# A nanobody against GFA

The target is glutathione-dependent formaldehyde-activating enzyme (GFA).

Target sequence: MKTIHKGACLCGEIRFTVATPLGAGDVCHCVQCRKWTGHQFANTEVPRAALSIEGEQHLKWFHSSNKVRRGFCNHCGSSLFFDPIDTVKHQWIGIALGAFESPTHTKINLHIFTAEKGDYYEITDGAKQNDY

Starting nanobody, numbered sequentially along the chain: QVQLVESGGGLVQAGDSLRLSCAASGLTESIFQMGWFRQAPGREREFVASINWNKGLTYGTDSVKGRFAISRDNAKNTMYLQMNSLKPEDTAVYYCAALEYEGGNITDPYWGQGTQVTVSS

Co-folded model of the target and the binder:
């Protein structure tokens, strides 16, 4: 596949490309993701080899555990990447779906950690829901 | 309790094929990826291939691209590794792994006990 998808943070200082079709998106409803993004975290995983980032000097990492870091723009605050630290075991990186330019040609097909969902919204899209 | 049991290893000649199976039990909703790793004597365990358990998206290391294919059978909760055109350098213990989300993070992998693949020239 030669498909290229592009995205950026709000201020445009961080820009990225993904050189493969995007897989289906997941939405995480866990407390950490809700605090990090201000709502549910809709993301898609991509192969690390397919991702290129420009403006990396503006990318700041919050190590939410010894196994995961979360990438965001140090200027505008956009939450962009969910990144497993051990890149040998994890050949993928999660990218905020909202950071991609349209068209993405993908859809959300799964909700995870719905047991931690905020009380202020409902999930109505019919996609599969996992409590955890 | 997540449990992973590998099978299908053995002794074969270069150019042969093998199909490894990983039978999984106790999988939770939070398992998001499963994969194969291998370890040759005196070397570090290395990534071979993985599959997103829900979406079927696959990944594979360059040294096995075009020769190995990972797949799953949803009805049997079983992951497979089809290994074609085997080379002596593919000789290793092959381990099944399962990866789980835990509250916005990921856990250490669950590992199987491994199955030996030996490729003679």
């Amino acid at each position: 596949m030669k498909t290229i998808h592009k995205g950026a943070c709000l201020c445009g200082e961080i820009r990225f490309t993904v050189a493969t079709p995007l897989g289906a998106g997941d939405v995480c409803h866990c407390v950490q993701c809700r605090k990090w993004t201000g709502h549910q975290f809709a993301n898609t995983e991509v192969p690390r080899a397919a991702l290129s980032i420009e403006g990396e000097q503006h990318l700041k990492w919050f190590h939410s555990s010894n196994k995961v870091r979360r990438g965001f723009c140090n200027h505008c605050g956009s939450s962009l990447f969910f990144d497993p630290i051990d890149t040998v075991k994890h050949q993928w990186i999660g990218i905020a779906l909202g950071a991609f330019e349209s068209p993405t040609h993908t859809k959300i097909n799964l909700h995870i950690f719905t047991a931690e969902k905020g009380d202020y919204y409902e999930i109505t899209d019919g996609a599969k829901q996992n409590d955890y | 309790q997540v449990q992973l049991v590998e099978s299908g290893g053995g002794l074969v000649q270069a150019g042969d094929s093998l199909r490894l199976s990983c039978a999984a039990s106790g999988l939770t909703e939070s398992i998001f990826q499963m994969g194969w790793f291998r370890q040759a004597p005196g070397r570090e365990r290395e990534f071979v291939a993985s599959i997103n358990w829900n979406k079927g998206l696959t990944y594979g290391t360059d040294s096995v691209k075009g020769r190995f294919a990972i797949s799953r059978d949803n009805a049997k909760n079983t992951m497979y590794l089809q290994m074609n055109s085997l080379k002596p350098e593919d000789t290793a213990v092959y381990y099944c792994a399962a990866l789980e989300y835990e509250g916005g993070n990921i856990t250490d992998p669950y590992w199987g006990q491994g199955t030996q693949v030996t490729v003679s020239s």

All structures and binding outcomes here are computed predictions, with no affinity measurements behind them.

## The CDR2 and CDR3 contacts

The N52R + L99T variant's predicted affinity is far lower than that of the starting design, our first incumbent. In the incumbent, CDR2's N52 hydrogen-bonds to target E45, and CDR3's L99 rests against target H90. The variant has no reliable placement, so its contacts cannot tell us which change hurts.

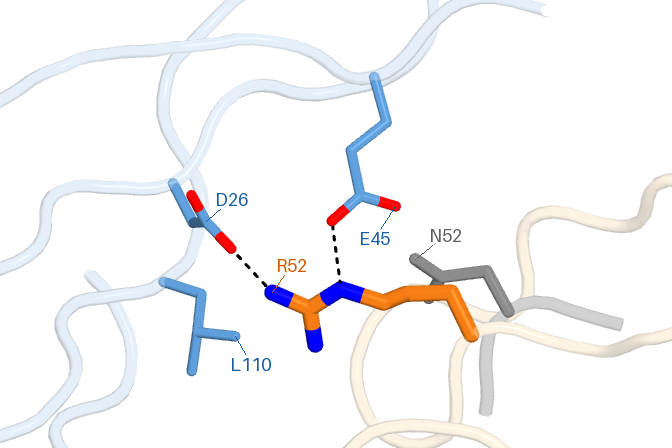
N52R near target D26, E45 and L110, with the old side chain gray, the new one orange and target residues blue. Throughout, dashed lines are the polar contacts of just the one model drawn; the text follows the consensus of the predictions, so the two can differ.

Modelled binding by L99P + G104E trails the incumbent's badly. The backbone of binder G104 normally hydrogen-bonds to target R70. Proline and the loss of glycine could each restrict CDR3's shape, though without a trustworthy pose that remains a guess.

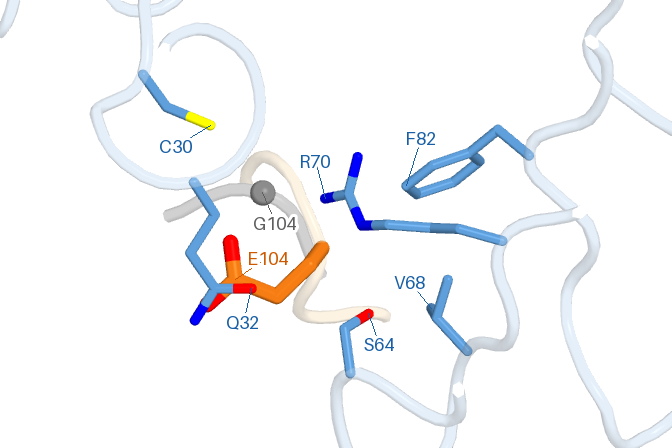
G104E with target C30, Q32, S64, V68, R70 and F82.

Per the model, N52R + N105S probably impairs recognition. The arginine trades the hydrogen bond to target E45 for a salt bridge, the serine keeps CDR3's hydrogen bond to target S65, and binder K55 stops leaning on target A24. Arginine may be too bulky here despite its complementary charge, but neither change is isolated.

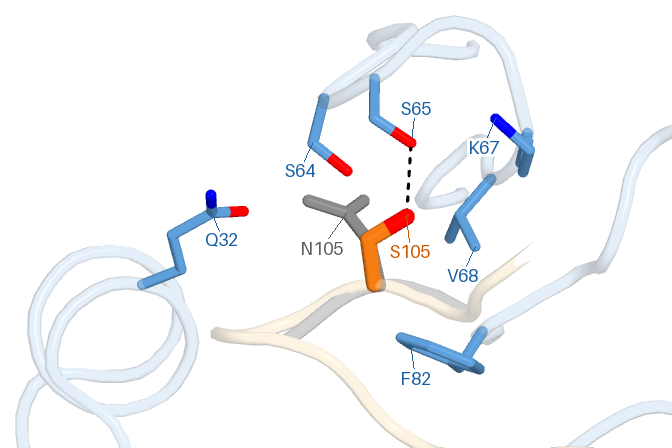
N105S with target Q32, S64, S65, K67, V68 and F82.

The L57D + D108Q form is predicted to grip much less tightly, and its pose is uncertain. CDR2's L57 lies against target E45, where an aspartate could be repelled. CDR3's D108 forms a salt bridge with target K67, which neutral glutamine cannot replace.

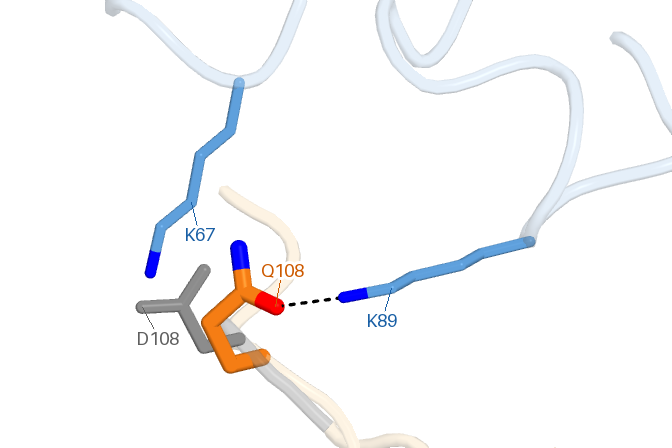
D108Q with target K67 and K89.

L99I + P109L comes out far worse than the incumbent in the calculation. The original CDR3 residues sit against target H90 and K89, respectively. Both replacements are nonpolar, so I suspect side-chain or loop shape, but there is no dependable complex to inspect.

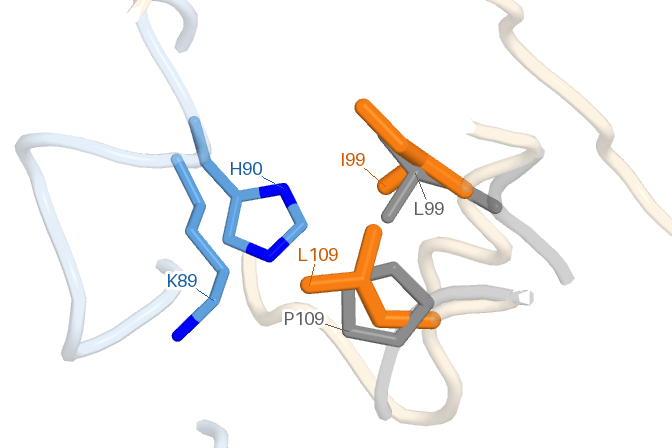
L99I + P109L, laid onto the earlier design's pose, with target K89 and H90.

S30N + L57F renders the nanobody a weaker predicted binder. In CDR1, the asparagine keeps serine's contact with target Y132 and adds a hydrogen bond to its backbone. The phenylalanine leaves target E45 and only grazes target G23, while binder K55 gains a salt bridge to that glutamate. Losing leucine's fit may outweigh the gains.

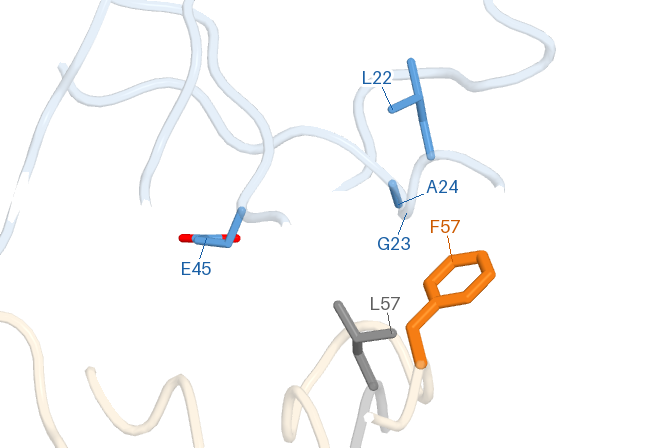
L57F with target L22, G23, A24 and E45.

## Around target S65, E45 and the K89–H90 loop

The N105D variant's computed affinity is higher, and it becomes the incumbent. Aspartate hydrogen-bonds to target S65 just as asparagine does, so the contacts alone do not explain the gain. A charged acceptor may make a better bond, and nearby target K67 may favor an acid.

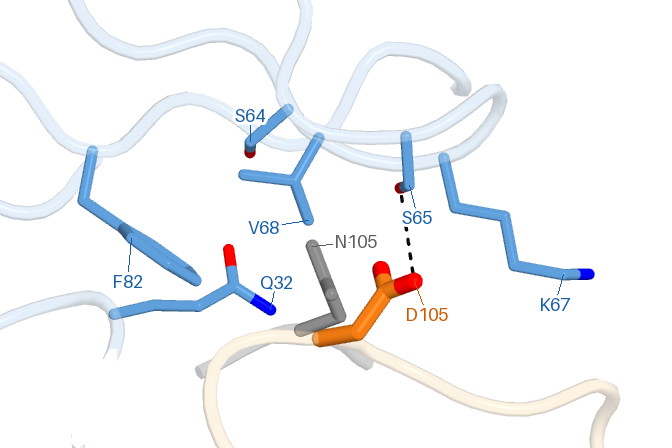
N105D with target Q32, S64, S65, K67, V68 and F82.

Predicted binding by S30E + L57I falls short of the new incumbent's. Glutamate settles against target Y132, which the serine now hardly reaches, and isoleucine retains the contact with target E45. Binder I106 also picks up target F82. Nothing in these contacts accounts for the decline.

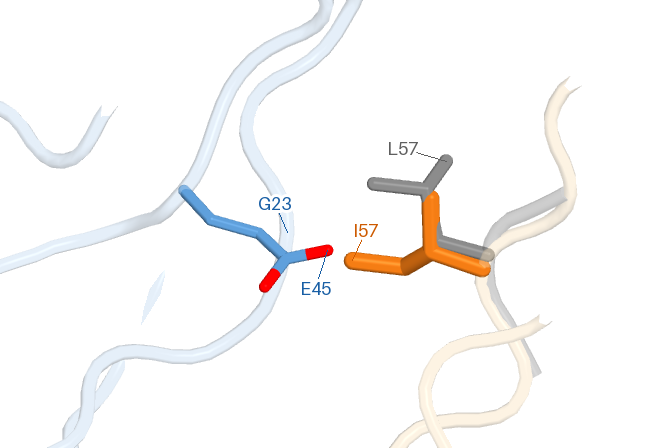
L57I with target G23 and E45.

According to the model, L99W + P109D probably enhances recognition, and both changes are carried forward. Tryptophan spans target K89 and H90, where leucine reaches only the histidine. Aspartate keeps proline's contact with target K89 and adds a salt bridge.

In CDR1, binder F32 now meets target H90, and binder Q33 hydrogen-bonds to that histidine and the target K89 backbone. Binder F47 and I106 lose touch with target V88 and W92, respectively. The broad ring and the charge pair are both plausible contributors.

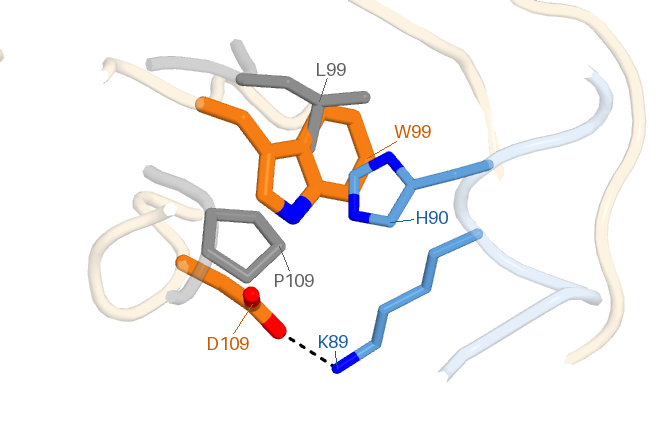
L99W + P109D with target K89 and H90.

The Y59E + I106F form is expected to hold the target far less tightly. CDR2's Y59 hydrogen-bonds to target E45 and lies against target P47, Q91 and W92; glutamate retains only Q91. In CDR3, phenylalanine adds target F82 and W92 to isoleucine's contacts, while binder E29 loses some of its hold on the target's C-terminal end. I suspect the loss of tyrosine's ring and hydroxyl, though the larger phenylalanine could also shift the binder.

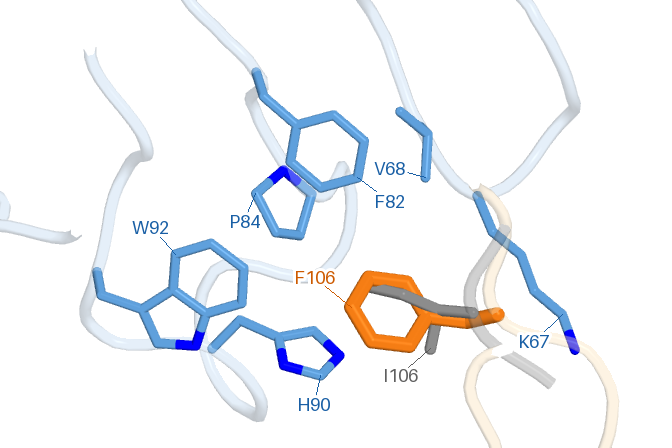
I106F with target K67, V68, F82, P84, H90 and W92.

For L57F + W99R, the prediction is much poorer binding, with no credible pose. Arginine would replace the ring covering target K89 and H90 with a positive charge beside a lysine. That looks unfavorable, but L57F, which pulls away from target E45 in the earlier variant, may share the blame.

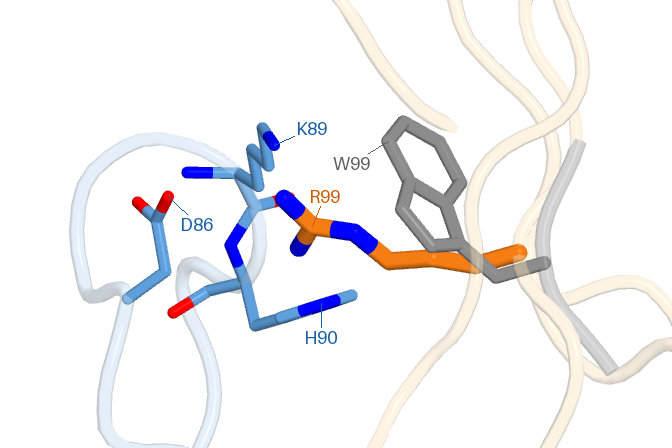
W99R, laid onto the earlier design's pose, with target D86, K89 and H90.

## The surface around target F113

Y101L + D109L makes the modelled binder far less potent. CDR3's Y101 covers target F82, I112 and F113, whereas leucine reaches only F113. The other leucine still touches target K89 but cannot form a salt bridge, and binder Q33 loses its hydrogen bonds to that loop. The hydrophobic patch probably needs a larger side chain, although either change could be costly.

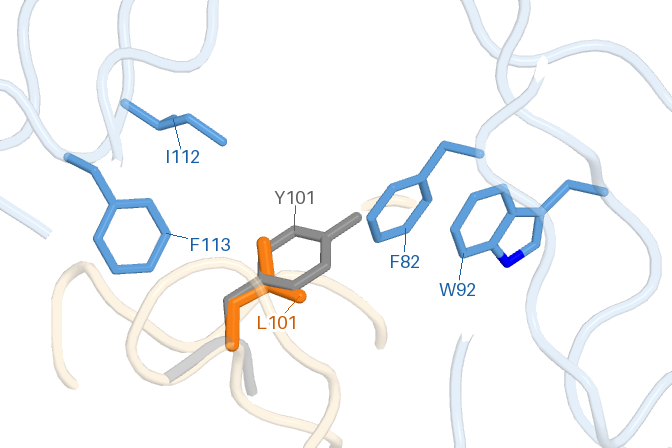
Y101L with target F82, W92, I112 and F113.

The N54L + G103D variant's affinity seems lower in the model. CDR2's new leucine touches target L110, as asparagine does. CDR3's new aspartate preserves the backbone hydrogen bond to target Q32 but brings its charge close to target E116, a likely source of repulsion. Binder Q33 also exchanges its bonds to target K89 and H90 for one to target E45.

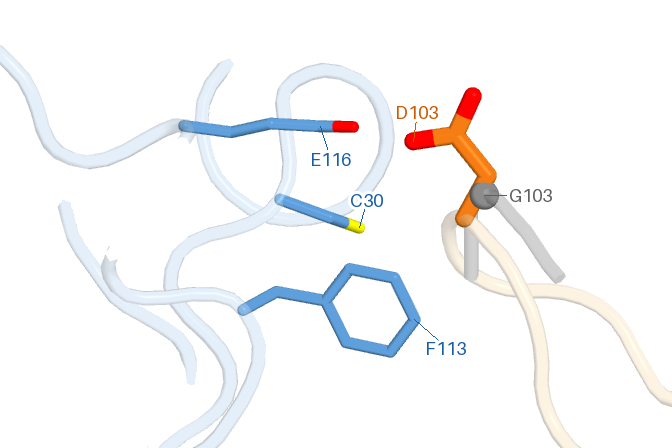
G103D with target C30, F113 and E116.

Computed binding by Y101W + D109P surpasses the incumbent's, and this variant takes its place. Tryptophan keeps target F82, I112 and F113 and extends to target W92. The restored proline touches target K89 without a salt bridge, so that bridge is dispensable in this setting.

Elsewhere, binder E29 gains hydrogen bonds to target N130 and Y132, binder K55 moves its hydrogen bond from target A24 to N109, and binder F32 and I106 lose target H90 and P84, respectively. Fuller coverage of the hydrophobic patch is a reasonable explanation, but the proline may help too.

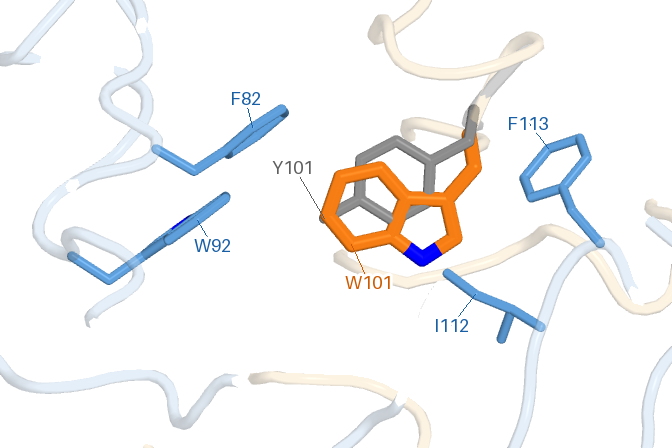
Y101W with target F82, W92, I112 and F113.

Per the model, S30R probably leaves recognition about the same, so the incumbent stays. Arginine lies against target F113 and Y132, which serine only brushes, while binder K55 loses its hydrogen bond to target N109. The extra contact brings no evident net benefit.

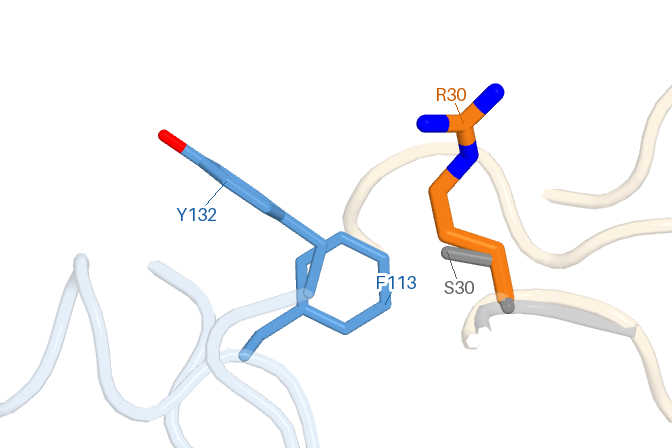
S30R with target F113 and Y132.

## What the target asks of a binder

The best design carries L99W + Y101W + N105D, with position 109 back at its original proline. It has a confidently modelled interface and is predicted to bind far better than the starting design.

Final sequence: QVQLVESGGGLVQAGDSLRLSCAASGLTESIFQMGWFRQAPGREREFVASINWNKGLTYGTDSVKGRFAISRDNAKNTMYLQMNSLKPEDTAVYYCAAWEWEGGDITDPYWGQGTQVTVSS

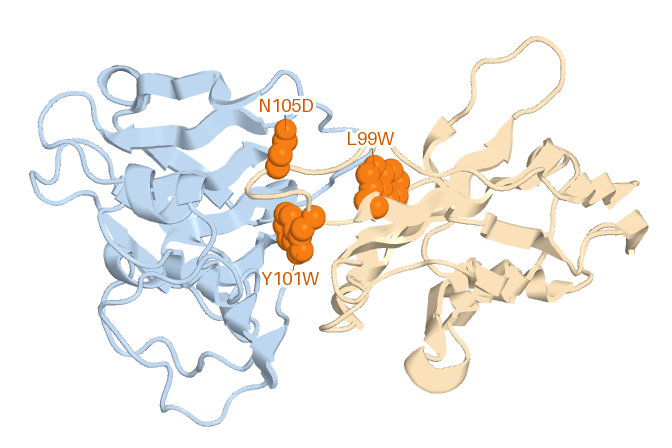
The final complex, with the target pale blue, the binder pale orange and side chains that differ from the start shown as orange spheres.

The predictions favor large aromatics in CDR3: W99 over target K89 and H90, and W101 over target F82, W92, I112 and F113. Each arrives with a partner change, so its individual contribution is inferred. Binder D105 at target S65 is the only improvement shown in isolation.

They also favor keeping binder D108 opposite target K67, I106 against target V68 and H90, and glycines at 103 and 104, whose backbones bond to target Q32 and R70. Binder position 109 accommodates proline or aspartate beside target K89. In CDR2, N52, L57 and Y59 surround target E45 with hydrogen bonds and close packing. In CDR1, E29 and Q33 supply polar anchors, while position 30 tolerates serine or arginine.

On the evidence of paired changes, the predictions argue against binder acids facing target E45 or E116, arginine at binder position 52, smaller or positively charged side chains at 99, and leucine at 101 or 109. An added contact or salt bridge is no guarantee of better predicted binding, especially when neighboring contacts give way.